Side-chain changes in a minibinder against an SMI1/KNR4 family protein

The target was an SMI1/KNR4 family protein from Actinomycetes.

Target sequence: MEPESHWAGLLADYAPPHPERSWFEPRLWPLLRAAAGQPALRRVYPIISLNRLTVFHSPEVFRRAPEDRWPAVVVGSDGLYAVVSDVWSDEATMVLTTADPGLAAEKLASLVEEILDDGM

Starting binder sequence: SKNYEKLENDIPDSKKYFVKKAKKGSKDAKKAAKKLQKLLEAASNEDPEKAKEKLNETVEYLIEKGLMKESVREDMEIIRGAIDYLIKQSQ

In silico complex, binder last:
């Protein structure tokens, strides 16, 4: 299944009107819109879990390999997006905090470009 | 169902933090990861009452071992909210 169909599915799931589920979901929609517009991010697979958007180079990676670095955007209860370079590390590195979903998506895309370029 | 699919992502996400700590030698984190695996099994069986039971056991363990830092507490609250929603939907 291609990455673009995963993005389309998440956009459909989170598009307004969106029934009540949790406090962070309304903030995920603008982030998903911005992230889906980033060329580098259309080459990877998005997953929404907890209060965060995480991306992977294949859909199986989320469930199998904790060794790989995975960048993410975390939606904070303070209304800010935190872009992290390794979401599951005890020493997770926050590389940007912003209220702007466009800036968060842009920074996530730059981290992903680094990962994809390593495969070349 | 779609609601269970989200929960089946939430629990593995929260578990990975403890898997990484276990690789660094934490036996308490290894056991926490195992408890989260049991919670995932209940969610995969679409048994939200059992999932709530497993979540309570996990949270009690995390508190007892001092593993309930703020980010972990937030994760457990998000998972609890998802389970409570599913219980409400089943009634």
């Amino acid at each position: 299944m291609e990455p673009e169909s995963h993005w389309a599915g998440l956009l459909a799931d989170y598009a307004p009107p969106h029934p009540e589920r949790s406090w962070f979901e309304p903030r995920l929609w603008p982030l998903l819109r911005a992230a889906a517009g980033q060329p580098a991010l259309r080459r990877v697979y998005p997953i929404i879990s907890l209060n965060r958007l995480t991306v992977f180079h294949s859909p199986e990676v989320f469930r199998r390999a904790p060794e790989d670095r995975w960048p993410a955007v975390v939606v904070g209860s303070d209304g800010l997006y935190a872009v992290v370079s390794d979401v599951w590390s005890d020493e997770a590195t926050m590389v940007l905090t912003t209220a702007d979903p466009g800036l968060a998506a842009e920074k996530l895309a730059s981290l992903v470009e680094e990962i994809l370029d390593d495969g070349m | 169902s779609k609601n269970y699919e989200k929960l089946e992502n939430d629990i593995p996400d929260s578990k990975k933090y403890f898997v990484k700590k276990a690789k660094k030698g934490s036996k308490d984190a290894k056991k926490a990861a195992k408890k989260l695996q049991k919670l995932l099994e209940a969610a995969s069986n679409e048994d939200p009452e059992k999932a709530k039971e497993k979540l309570n056991e996990t949270v009690e363990y995390l508190i007892e071992k001092g593993l309930m830092k703020e980010s972990v507490r937030e994760d457990m609250e998000i998972i609890r909210g998802a389970i409570d929603y599913l219980i409400k939907q089943s009634q």

All structures and binding effects described here were computed, not measured.

The first variant changed binder asparagine 9 to tyrosine, in helix 1, where Asn9 had no steady target contact. Carrying this change, the binder formed a far weaker predicted interaction than the starting design, which remained the running best. The variant could not be placed reliably on the target, so no contact explained the loss.

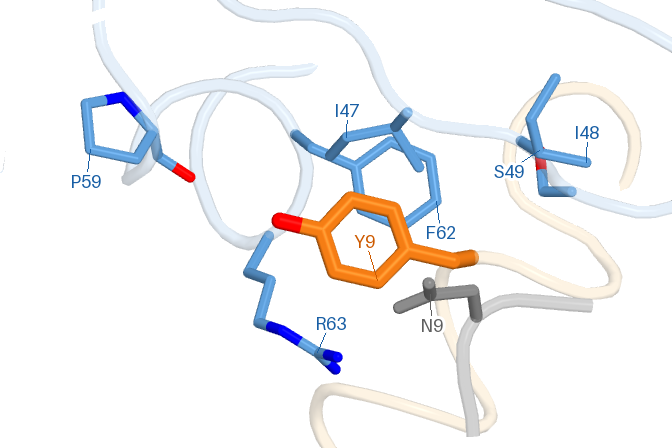
Asparagine 9 (gray) to tyrosine (orange), overlaid on the earlier pose, with target residues in blue, including Ile48, Ser49 and Phe62. Throughout, dashed lines are the polar contacts of just the one model drawn; some don't hold up in repeat predictions, and the text doesn't count them.

Serine 14 to tryptophan replaced another helix 1 residue that lacked a steady partner. It left the design a far weaker binder in the prediction. Trp14 found no partner either, and the binder shifted, perhaps to accommodate the large ring.

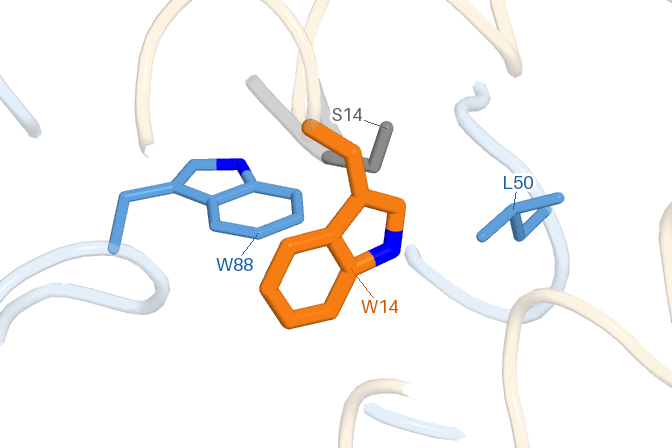
Serine 14 to tryptophan, with target Leu50 and Trp88.

In helix 4, glutamate 74, which made no lasting target contact, was changed to proline. Following this change, the binder was expected to bind far less tightly, and its position became uncertain. Proline lacks the backbone NH used in helical hydrogen bonds, so it may have distorted the helix.

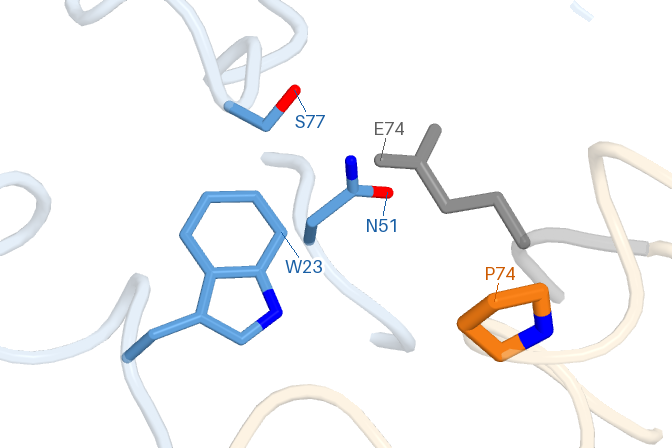
Glutamate 74 to proline, overlaid on the earlier pose, with target Trp23, Asn51 and Ser77.

Lysine 24 to tyrosine altered a helix 1 residue with no regular hold on the target. With tyrosine there, the modelled interaction was much weaker than that of the running best. No dependable pose emerged to show why.

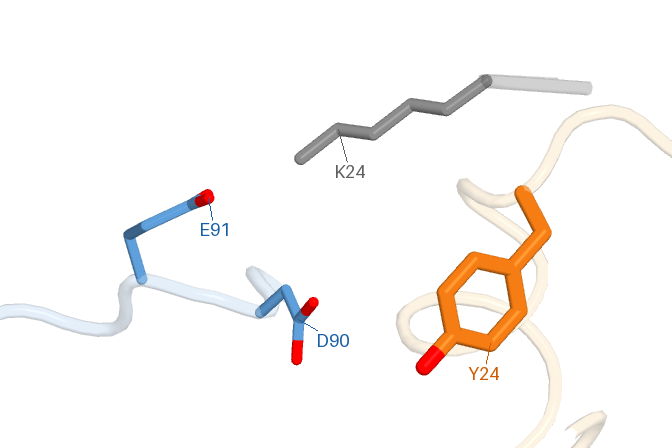
Lysine 24 to tyrosine, overlaid on the earlier pose, with target Asp90 and Glu91.

Tyrosine 17 to arginine replaced a helix 1 ring that had no consistent target contact. The change made the design a much weaker predicted binder. Its placement was unreliable, leaving the cause open.

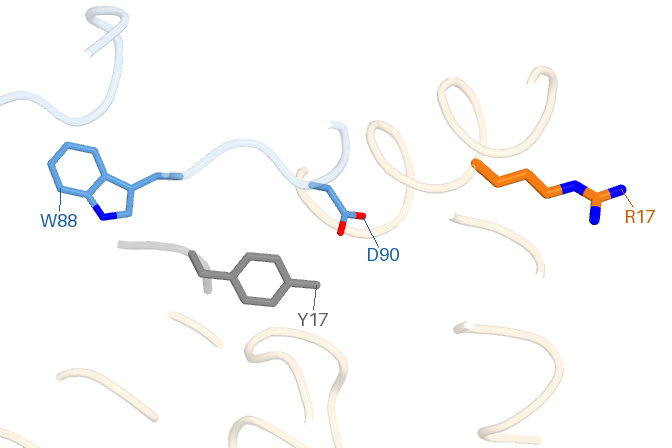
Tyrosine 17 to arginine, overlaid on the earlier pose, with target Trp88 and Asp90.

Asparagine 3 to serine and lysine 20 to arginine came together, at helix 1 positions without steady partners. Following both changes, the binder was predicted to bind far less tightly. Its pose moved and neither new residue engaged the target, so the loss could not be assigned to either.

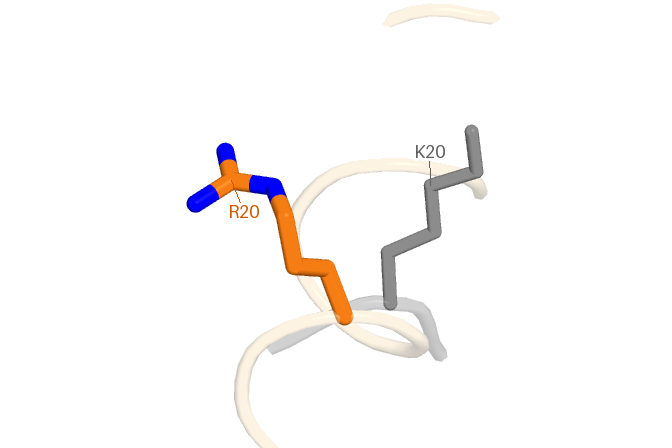
Lysine 20 to arginine, with the old binder overlaid on the new pose.

Proline 12, in helix 1 and without a stable target contact, was changed to isoleucine. Carrying Ile12, the binder formed a stronger predicted interaction, and this variant became the running best. Ile12 rested against target Phe62 and Arg63, while binder Lys2, Asn3 and Lys6 gained contacts with target Asp13, Arg21 and Ser49, respectively. Isoleucine probably supplied useful nonpolar surface, and removing proline may also have steadied the helix.

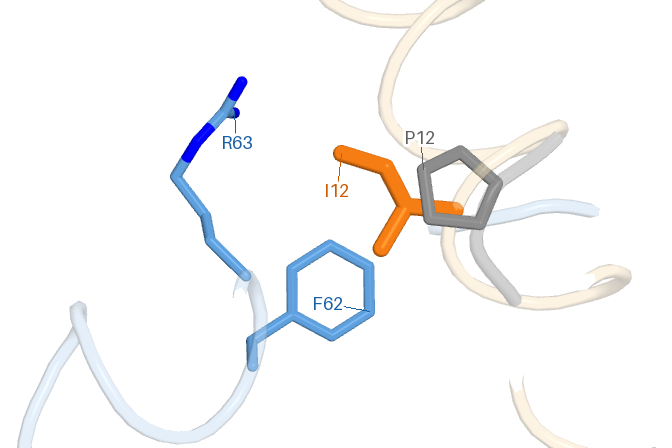
Proline 12 to isoleucine, with target Phe62 and Arg63.

The next variant combined aspartate 10 to alanine with lysine 16 to proline, both in helix 1. Asp10 had hydrogen-bonded to the backbone of target Leu50, and Lys16 to that of target Phe62 while also touching Trp88. The pair left the design a far weaker binder in the model. The pose shifted and both bonds disappeared, with Ala10 only grazing Leu50 and Pro16 lying against Trp88. Either the lost bonds or a distorted helix could have been responsible.

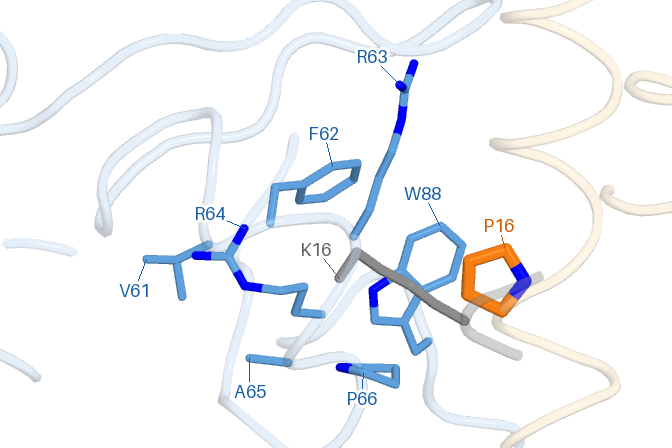
Lysine 16 to proline, with target residues including Phe62, Pro66 and Trp88.

Lysine 16 to asparagine replaced that same neighbour of target Phe62 and Trp88. Following this change, the binder was expected to bind more tightly, and Asn16 was carried forward. It kept the bond to the Phe62 backbone and touched target Ala65 and Trp88, although binder Glu8 lost its salt bridge to target Arg63. A shorter side chain may have made the same hydrogen bond while giving up less freedom of movement.

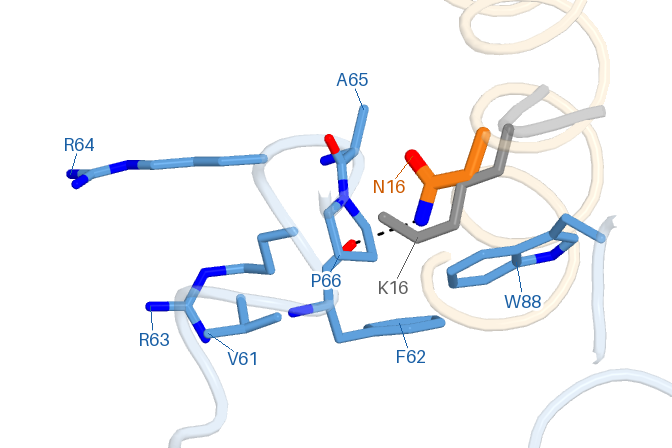
Lysine 16 to asparagine, with target residues including Phe62, Ala65 and Trp88.

Lysine 20 to phenylalanine was paired with alanine 82 to leucine. Lys20 had touched target Trp88 and hydrogen-bonded to the backbone of target Asp68, whereas Ala82, in helix 4, had no steady partner. With both changes, the computed interaction was stronger, and both entered the running best. Phe20 lay against target Pro66, Glu67, Asp68 and Trp88, and Leu82 reached target Arg21. Binder Glu8 regained its salt bridge, and Asn9 bonded to the backbone of target Ile48. Broader nonpolar packing probably helped, though neither change was tested alone.

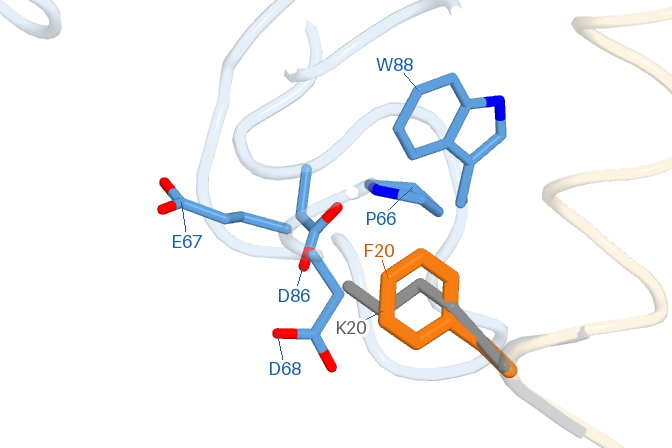
Lysine 20 to phenylalanine, with target residues including Pro66, Asp68 and Trp88.

Aspartate 10 to alanine and isoleucine 79 to leucine, in helices 1 and 4, altered two residues touching target Leu50. They left the design a far weaker predicted binder. Both replacements still touched Leu50, but binder positions 6, 9 and 10 lost their hydrogen bonds to the target backbone. Removing aspartate may have loosened this network, although Leu79 could also have contributed.

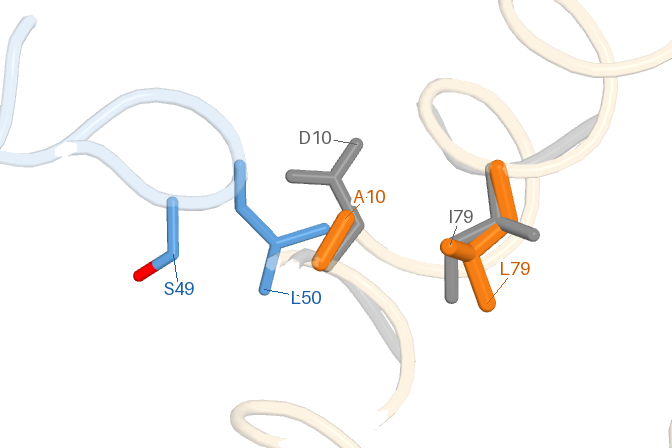
Aspartate 10 to alanine and isoleucine 79 to leucine, with target Ser49 and Leu50.

Phenylalanine 20 to tyrosine added a hydroxyl to the ring lying against target Trp88 and the loop from Pro66 to Asp68. Following this change, the binder was predicted to bind about as tightly as the running best, which kept Phe20. Tyr20 touched target Ala65, Pro66 and Trp88 and hydrogen-bonded to the Pro66 backbone. The aromatic ring seemed to matter more than the added bond.

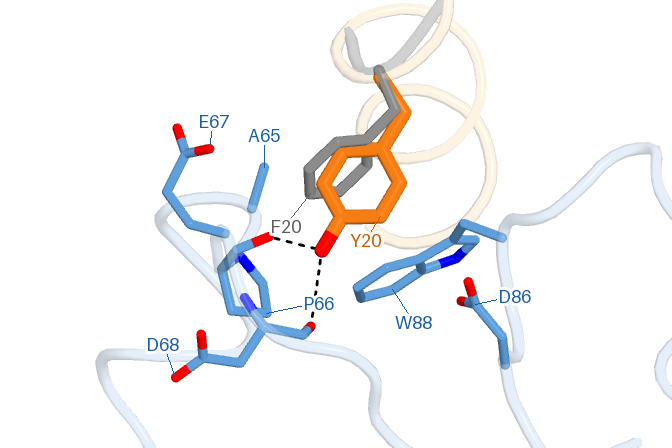
Phenylalanine 20 to tyrosine, with target residues including Ala65, Pro66 and Trp88.

Binder aspartate 13, in helix 1, was changed to arginine. On the target, it had formed a salt bridge with Arg52, hydrogen-bonded to Ser49 and Trp88, and touched Leu50 and Phe62. Carrying arginine, the binder formed a far weaker modelled interaction. Arg13 occupied the same site and bonded to the backbone of target Val87, but brought positive charge beside Arg52. Repulsion and the loss of aspartate's bonds were the likely causes.

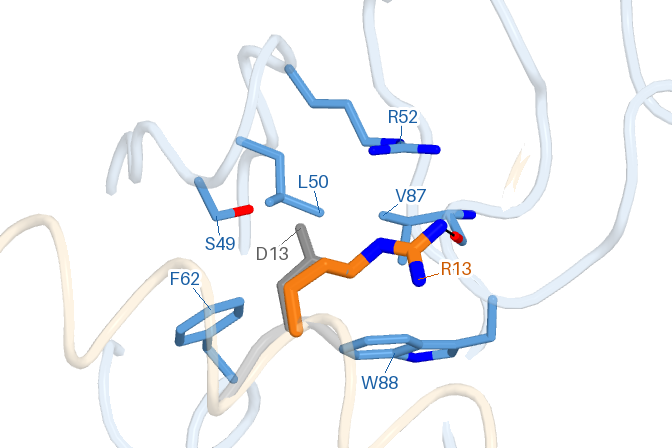
Binder aspartate 13 to arginine, with target residues including Ser49, Arg52 and Trp88.

Asparagine 9 to phenylalanine replaced a residue that by now touched target Ser49 and Phe62 and bonded to the Ile48 backbone. The change left the design a roughly equal binder in the prediction, and Asn9 stayed. Phe9 contacted target Ile47, Ser49, Phe62 and Arg63, perhaps compensating for the loss of that hydrogen bond and of binder Glu8's salt bridge.

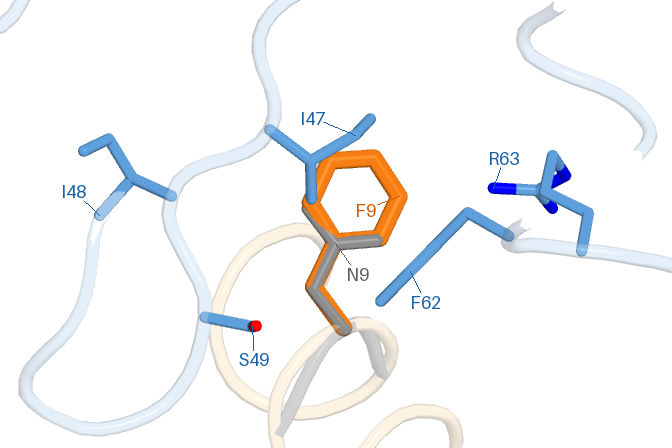
Asparagine 9 to phenylalanine, with target residues including Ile47, Phe62 and Arg63.

Asparagine 9 to tyrosine was then tried on the running best, replacing the same partner of target Ile48, Ser49 and Phe62. Afterwards, the binder was expected to bind about as tightly, and Asn9 again stayed. Tyr9 traded the hydrogen bond for packing that extended to target Ile47. This change had been very costly in the starting design, which suggests that a better anchored helix could tolerate it.

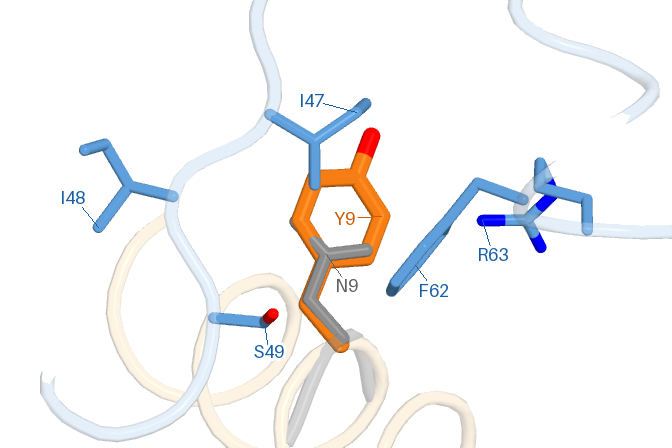
Asparagine 9 to tyrosine, with target residues including Ile47, Ser49 and Phe62.

Binder aspartate 13 to serine and leucine 82 to histidine replaced partners of target Arg52 and Arg21, respectively. With this pair, the predicted interaction was far weaker than that of the running best. Ser13 kept hydrogen bonds to target Ser49 and Trp88 but made no salt bridge, and His82 scarcely reached Arg21. This pointed to a need for negative charge at position 13, though the two effects were not separated.

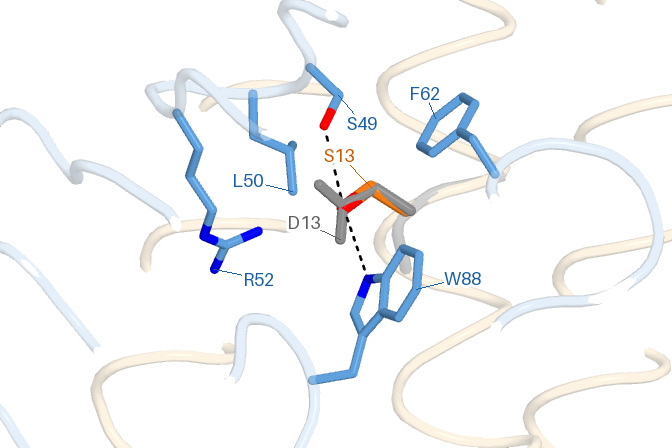
Binder aspartate 13 to serine, with target residues including Ser49, Arg52 and Trp88.

Asparagine 16 to proline replaced a residue that bonded to the backbone of target Phe62 and touched Pro66 and Trp88. It left the design a much weaker binder in the model. Pro16 held no steady contact and the binder moved, probably because proline both removed the hydrogen bond and disturbed helix 1.

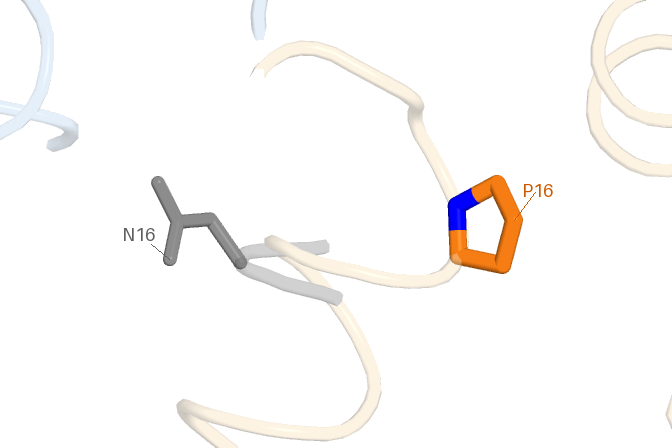
Asparagine 16 to proline, with the old binder overlaid on the new pose.

Aspartate 10 to methionine altered a residue hydrogen-bonded to the backbone of target Leu50. Following this change, the binder was predicted to bind less tightly. Met10 touched Leu50 without that bond, and binder Lys6 exchanged its contacts with target Arg21, Ile48 and Leu50 for a salt bridge with target Glu25. Nonpolar contact apparently could not replace aspartate, which may also have helped position Lys6.

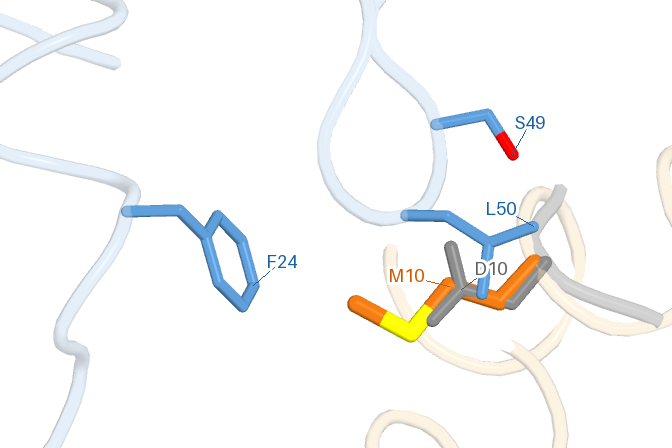
Aspartate 10 to methionine, with target Phe24, Ser49 and Leu50.

The best design overall carried proline 12 to isoleucine, lysine 16 to asparagine, lysine 20 to phenylalanine and alanine 82 to leucine. It was predicted to bind far better than the start, with a confidently modelled interface.

Final binder sequence: SKNYEKLENDIIDSKNYFVFKAKKGSKDAKKAAKKLQKLLEAASNEDPEKAKEKLNETVEYLIEKGLMKESVREDMEIIRGLIDYLIKQSQ

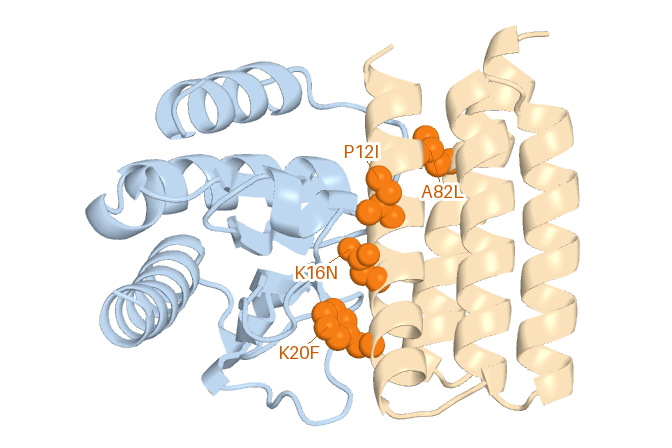
The final complex, with the target pale blue, the binder pale orange and the side chains that differ from the start as orange spheres.

The predictions favored an interface carried mainly by binder helix 1. They preferred aspartate at position 13, opposite target Arg52, and short hydrogen-bonding side chains, Asp10 and Asn16, against the target backbone at Leu50 and Phe62. They also favored nonpolar Ile12 against target Phe62 and Arg63, and an aromatic ring at position 20 beside target Pro66 and Trp88, a gain obtained together with Leu82 against target Arg21. Position 9 accepted asparagine or an aromatic residue once these were in place.

In the final model, binder Tyr17, Lys21 and Lys69 also engaged target Asp90, while Asp75, Ile78 and Ile79 of helix 4 gathered around target Leu50. The predictions argued against proline within the contacting helices, positive charge at position 13, tryptophan at position 14, and nonpolar replacements for Asp10.